# Reading a minibinder interface on bacterial dimethylargininase

An arginine on a surface loop was the most distinctive residue of this site on bacterial dimethylargininase. Helices 1 and 4 of the starting minibinder, a chain of 85 residues, both reached it, and helix 4 also ran across neighboring strands to an acidic loop. Every structure and binding outcome here came from computation rather than experiment.

Target sequence: MASNFTHAIVRKPSRSVIDGLTGSPELGKPDYKLALEQHDNYTEALKQAGVEVTILPALEEYPDSVFVEDTAVITPKGVVSDLPGTTSRHDEAKLMLPTLREFFDESQIKQITEPGTLEGGDVMMVDDHYYVGRSKRTNDEGFRQFTAFLADWGMTTEQVPVEHILHLKTGGTYVEDGNLLVSGEFKTASAYRRGQFKNIFEVPDEEAYGADCVRINDKIIMAAGYPQVEAQLKAWGYDIIAVEMSEFRKIDGSITCLSLRW

Starting binder sequence: MDKERLKKLIESFMEEEKDFLEEGDFEEIKRLLKEVEEKGINEKVLNRLIEIAKKYMEISEDNDIDRFFLALAFYSLFKRYLRRL

A model of the two together, with the target as the first chain:
């Protein structure tokens, strides 16, 4: 299995999580105590999947800081420290650097710099080839810098337009073994239709939120409540850990957003 | 990697770049596709495809960002096939 991870970093939701960025305000604000419970259960799912978890304390000044994925991209060769494309989150990546330095040598850490922006939610790893969303959060200059760093590590990149949703991985997940989930606008993305995937499952629109899941070792962690996605993953032979994600959905967060993994 | 997946990649290269590829390069890619059909995956075909994709990356780099990123995508995908031989 290509997703043999041993470590994850998570960050506890702050009380300020109720003020997290959202494109779906009709869903209401998160309930802090429920978000904390769901985050604890997500962390336990990571441990059940066989990784050691570093749990960082909440950052009250950063309502979205629970979404640590957007601070860095971790590869087998090194780490790219991100630069979030939204003013309120701009400094979160440098706040993650001290923790990354506990696990990676300085020579392994590259940093995206202005005017480039990059958020890890836009980066989907497919073996040694990385798809990068062209989004409101990740710009062309961020992609150029990321591409240069990965090229030095012998890895390749490709840009995918993101027109209607927050991040590339909001609308799709590579779950290894040639299997891809896609939802919404990515059902017709030409970048995914060049023969490189063994199977592409088009997630029904009513289950689009469930398209964001993560493979950790022999498990897939997914949001509970998406039976068609779950059935397809089981049909592909994966073991599922389903966790409740309702409070993170309210602020545009999902499964991959809650951890950094390596 | 199977032969049919590489054929699809080459066909996508021809289709997505058709308005950009010079006629001579397009005809060469057609010959390379036929060679894959007849003889399967081989390093010489992949190296030539990589060289062609690289040419269009270089032509586009300072002139047309969308063309550059598309050529980079095919360059990258062909290199992945070569690495896996």

That arginine was the target's Arg194, and the acidic loop carried Asp127 and Asp128. Each candidate was made from, and compared with, the best design so far, which I call the template.

## Helix 4 along the target's strands

The first candidate combined D66W and L70Q. Binder Asp66 had formed a salt bridge with target Arg134, while binder Leu70 only grazed target Arg194. The predicted result for binding was a large loss relative to the template.

The candidate could not be placed reliably on the target, so it had no new contacts to interpret. Tryptophan removed a charge pair, and glutamine put a polar group where leucine may have supported the binder's own packing. Either could have been responsible.

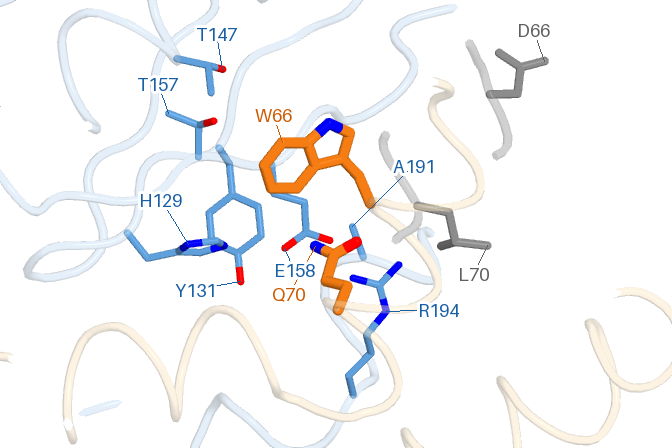
D66W and L70Q overlaid on the template's pose near target Tyr131, Glu158 and Arg194, with old side chains in gray, new ones in orange and target residues in blue. The close-ups each come from a single predicted structure, whose polar contacts are dashed; the text follows the consensus of the predictions, so the two can differ.

Next came A73Q, at a binder alanine that rested against target Glu158. Its effect on computed binding was strongly detrimental. No dependable bound structure emerged, but an alanine in contact often marks a close approach between helix and strand, and glutamine may simply have been too long for the gap.

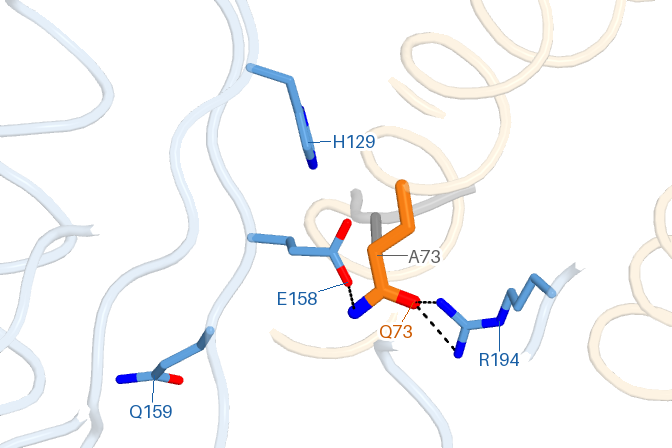
A73Q beside target His129, Glu158, Gln159 and Arg194.

## The Arg194 loop and the ends of helix 4

E16R reversed the charge of binder Glu16, the helix 1 residue that formed a salt bridge with target Arg194. Introducing it was predicted to lower binding sharply, and the complex became poorly defined. The likely reason was electrostatic, since an attractive pair gave way to two neighboring positive charges.

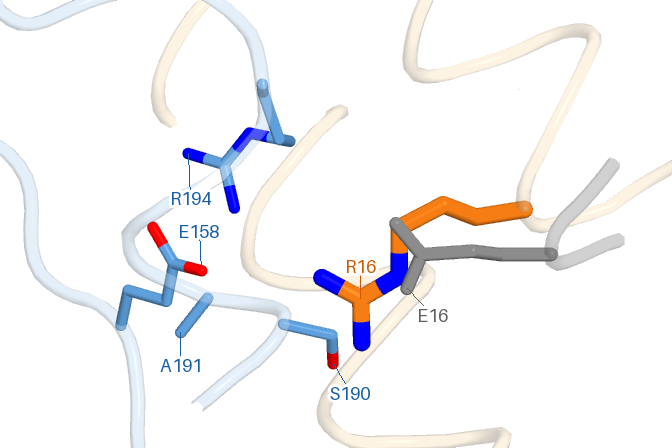
E16R with target Glu158, Ser190, Ala191 and Arg194.

L9Y and I65Y were tried together. Binder Leu9, on helix 1, had leaned on target Arg194, and binder Ile65, early in helix 4, on target Asp140. Relative to the template, the pair greatly weakened the modelled association. Neither tyrosine could be assigned trustworthy contacts. Both replaced aliphatic side chains with larger rings, so crowding was plausible, though this candidate alone could not show where.

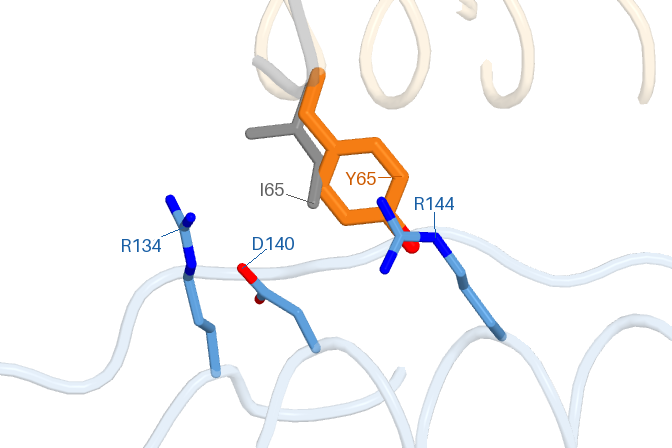
I65Y superimposed on the template's pose near target Arg134, Asp140 and Arg144.

Another candidate paired F69L with R80P. Binder Phe69 had nestled among target Asp140, Phe143, Arg144 and Gln159. Binder Arg80 had made salt bridges to target Asp127 and Asp128 while lying against His129. The predicted interaction suffered badly, leaving no convincing bound arrangement.

Leucine offered less surface than phenylalanine and no ring to meet target Phe143. Proline removed the charge and, lacking a backbone NH, probably disturbed helix 4. The two effects could not be separated.

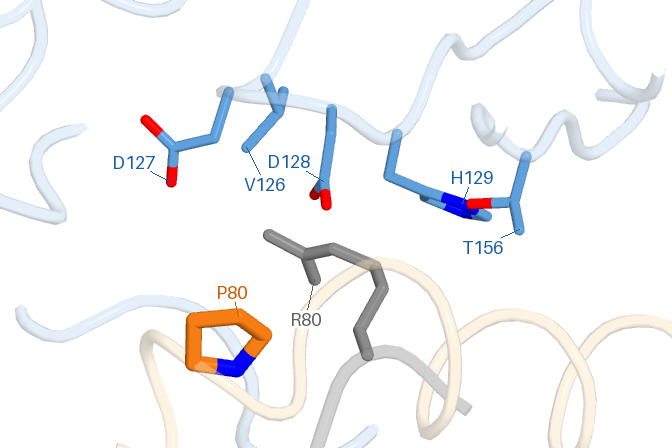
R80P laid over the template's pose beside target Asp127, Asp128 and His129.

L9Y was then tested alone, again replacing the binder leucine that touched target Arg194. It was expected to weaken binding severely, and the binder's position was uncertain. A tyrosine perhaps did not fit between helix 1 and the target loop. Since L9Y was enough to cause a large loss, the earlier pairing said little about I65Y.

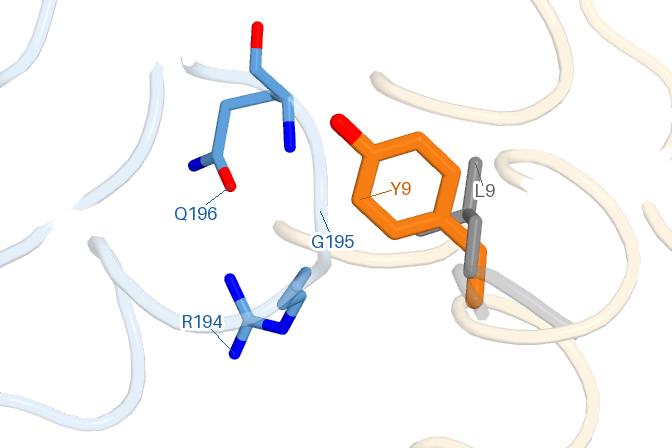
L9Y next to target Arg194, Gly195 and Gln196.

S12Y, a turn farther along helix 1, changed a small binder serine that also sat against target Arg194. Computed binding showed a large loss against the template. No reliable complex was available to inspect, but my reading was again steric: a spot where serine already reached the arginine probably had little room for a ring.

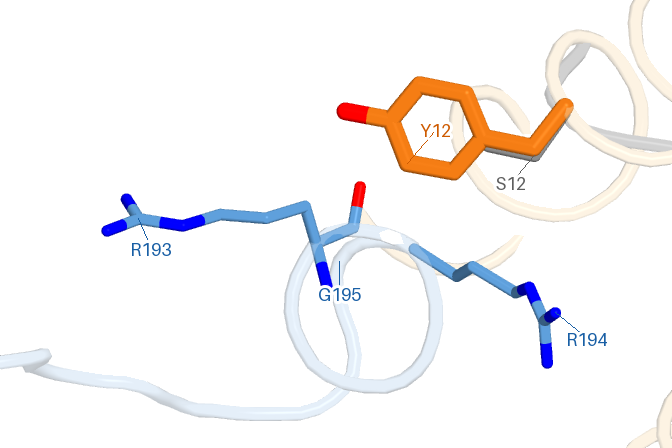
S12Y overlaid on the template's pose with target Arg193, Arg194 and Gly195.

## Charged contacts across both helices

E16W and R80S changed both the binder glutamate paired with target Arg194 and the binder arginine paired with target Asp127 and Asp128. Their effect on predicted binding was very unfavorable, and the new contacts could not be determined. Losing salt bridges on both helices was a possible cause, although the result did not establish that each charge was needed.

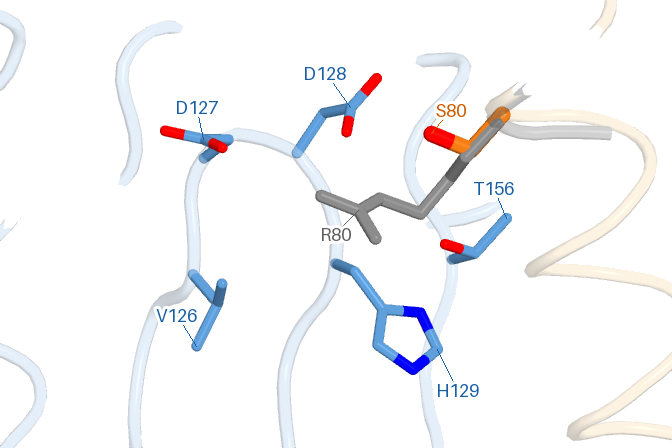
R80S placed on the template's pose near target Asp127, Asp128, His129 and Thr156.

R5M came with D66L. Binder Arg5 had lain along target Gly195 and Lys198, and binder Asp66 was the partner of target Arg134. Introducing these two hydrophobic residues lowered modelled binding steeply, with no well-defined placement on the target. Leucine, like tryptophan before it, could not keep the Arg134 salt bridge. That suggested a shared cause, but Asp66 had not been mutated alone.

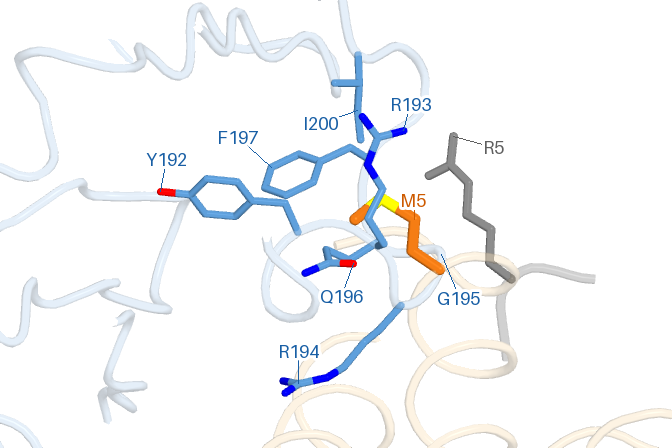
R5M superimposed on the template's pose by target Arg194, Gly195, Gln196 and Phe197.

A73K returned to the binder alanine facing target Glu158. Relative to the template, it greatly weakened the predicted association. Lysine might in principle have paired with the glutamate, but no credible complex supported that. With both neutral glutamine and positive lysine disfavored, size seemed a better explanation than charge. The starting design remained the template.

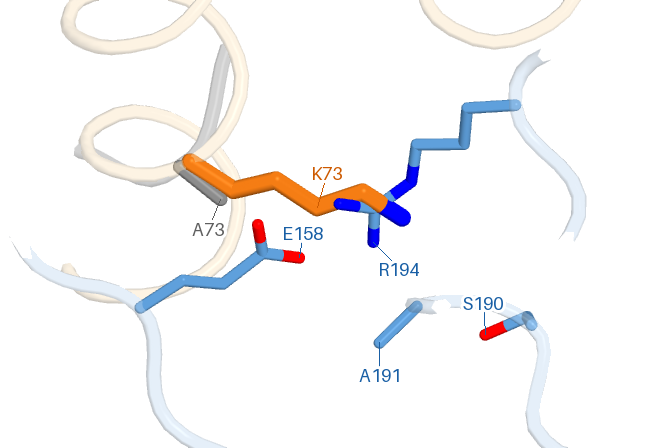
A73K laid over the template's pose with target Glu158, Ser190 and Arg194.

## Around His129

R80Y replaced the binder arginine that bridged target Asp127 and Asp128 and touched His129. The predicted interaction benefited greatly, and this candidate became the template.

Tyr80 hydrogen-bonded to target Asp127 and packed against both Asp127 and His129. Nearby, binder Ser76 gained a hydrogen bond to the backbone of target Thr157, and binder Arg83 gained one to target Thr156, while binder Leu9 lost its packing against Arg194. The stiffer ring, with its polar tip, may have seated helix 4 better along the strands. A positive charge was evidently dispensable at position 80. Serine and proline had offered no comparable ring, though their companion mutations clouded the comparison.

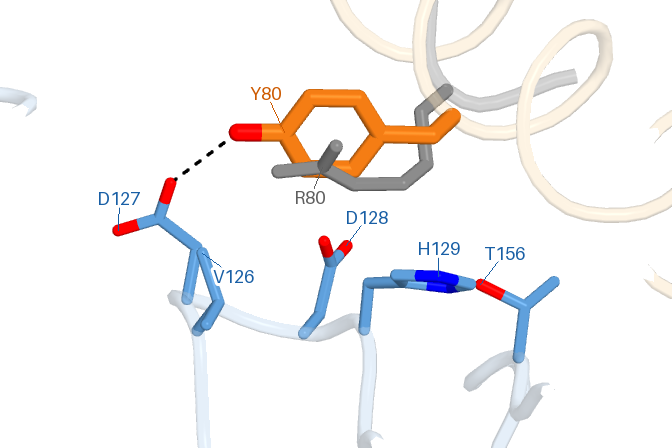
R80Y among target Val126, Asp127, Asp128, His129 and Thr156.

With Tyr80 carried forward, S76E and L77F were added. Binder Ser76 had touched target Thr156 and hydrogen-bonded to the Thr157 backbone, and binder Leu77 had contacted target His129 and Arg194. The pair was expected to weaken binding drastically, and the bound geometry was unresolved.

Glutamate was longer than serine and normally unable to donate a side-chain hydrogen bond, while phenylalanine needed more room than leucine. Either might have pushed helix 4 away from the strands.

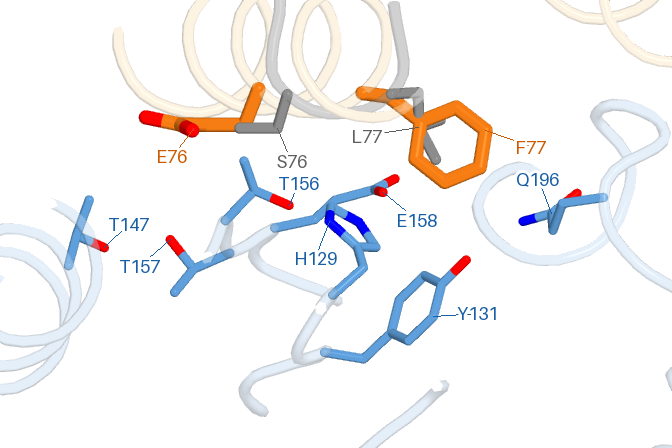
S76E and L77F near target His129, Thr156, Thr157 and Glu158.

R5E and L77R altered binder Arg5, which touched target Gly195 in this template, and the same binder leucine beside target His129 and Arg194. The computed result was a heavy loss of binding relative to the template. Without a trustworthy complex, I could only infer that an arginine close to target Arg194 was repelled or crowded. The charge reversal at position 5 could also have contributed.

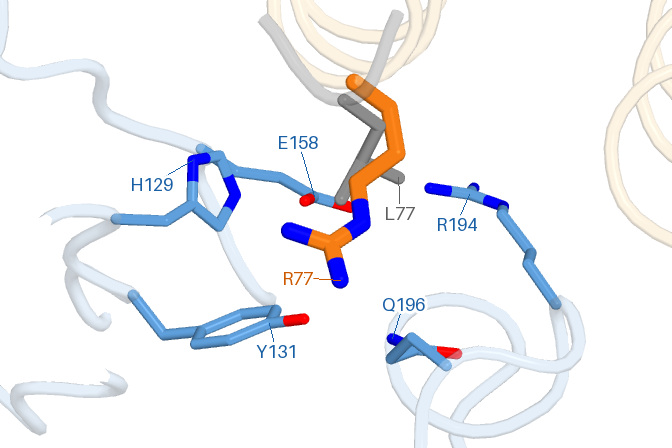
L77R with target His129, Tyr131, Glu158 and Arg194.

## Helix 1 and the acidic loop

E16Y exchanged the binder's salt-bridge partner for target Arg194 for a neutral aromatic residue. Its effect on predicted binding was highly detrimental, and no dependable contacts could be read. Aromatic rings can stack on arginine, but that apparently was no substitute here. Arginine, tryptophan and tyrosine at position 16 all lacked the carboxylate and all appeared in much poorer candidates, pointing to the salt bridge, although each also added bulk.

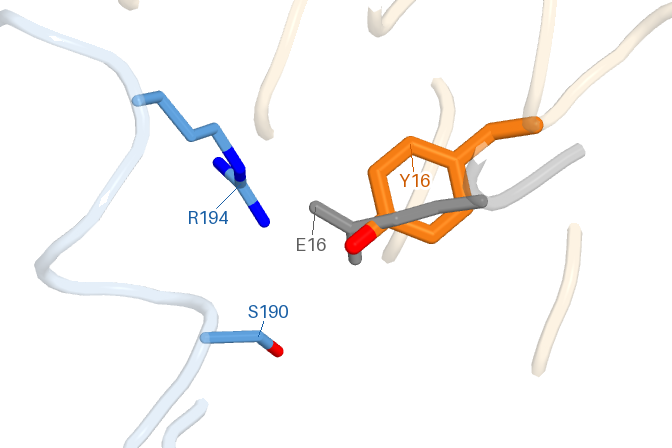
E16Y beside target Ser190 and Arg194.

E17M was combined with R84N. Binder Glu17 had made no consistent contact with the target. Binder Arg84, in this template, lay against target Asp127 and formed a salt bridge with Asp128. Introducing the pair was predicted to raise binding, and both mutations were kept.

Met17 likewise had no lasting target contact, and Asn84 only brushed Asp128, so the contacts at these positions did not explain the gain. An effect on the binder's own helices was possible, but neither mutation could be credited alone.

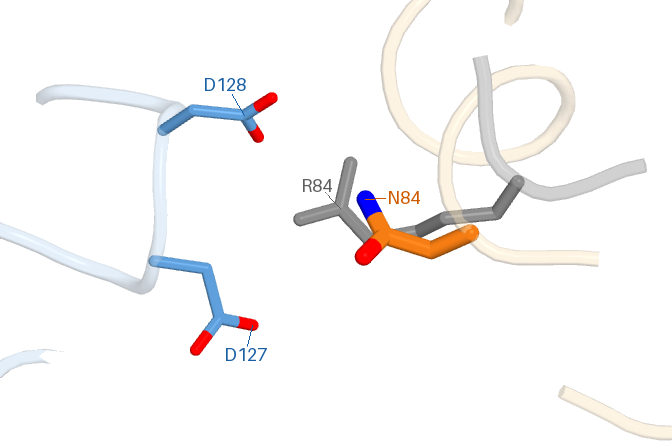
R84N next to target Asp127 and Asp128.

## The whole interface

The best design carried E17M, R80Y and R84N, and was predicted to bind far better than the start, with a confidently modelled interface.

Final binder sequence: MDKERLKKLIESFMEEMKDFLEEGDFEEIKRLLKEVEEKGINEKVLNRLIEIAKKYMEISEDNDIDRFFLALAFYSLFKYYLRNL

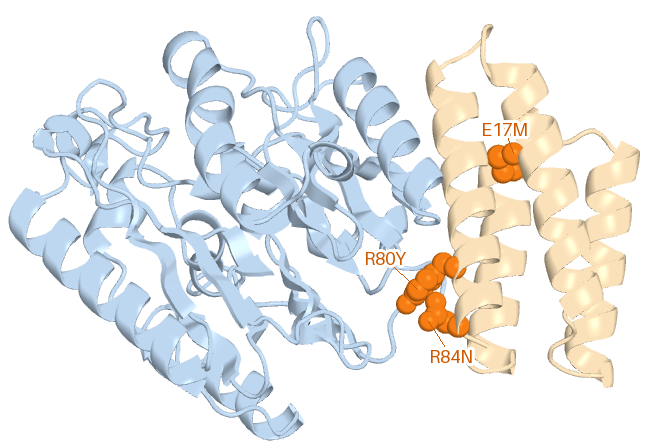
The final complex, with the target in pale blue, the binder in pale orange and the side chains changed by E17M, R80Y and R84N as orange spheres.

Around target Arg194, the predictions favored an acidic residue at binder position 16, a small one at 12, and leucine over tyrosine at 9, whose backbone hydrogen-bonded to that of Arg194 in the final model. Binder Phe74 and Leu77 met the same arginine from helix 4.

Along the strands, they favored a compact face, with Ala73 against target Glu158 and Ser76 bonded to the Thr157 backbone. Binder Asp66 stayed paired with target Arg134, and binder Phe69 and Leu72 covered target Phe143, though their individual contributions were not isolated. At the acidic loop, the preferred design had a hydrogen-bonding aromatic at position 80 against target Asp127 and His129, with binder Arg83 engaging target Asp128 and Thr156. Position 84 did not need a salt bridge, at least alongside Met17.

The clearest things to avoid, by these predictions, were tyrosine at 9 or 12, loss of the acid at 16, and long side chains at 73. Warnings against changing positions 5, 66, 69, 70, 76 and 77, or placing proline at 80, rested only on paired mutations.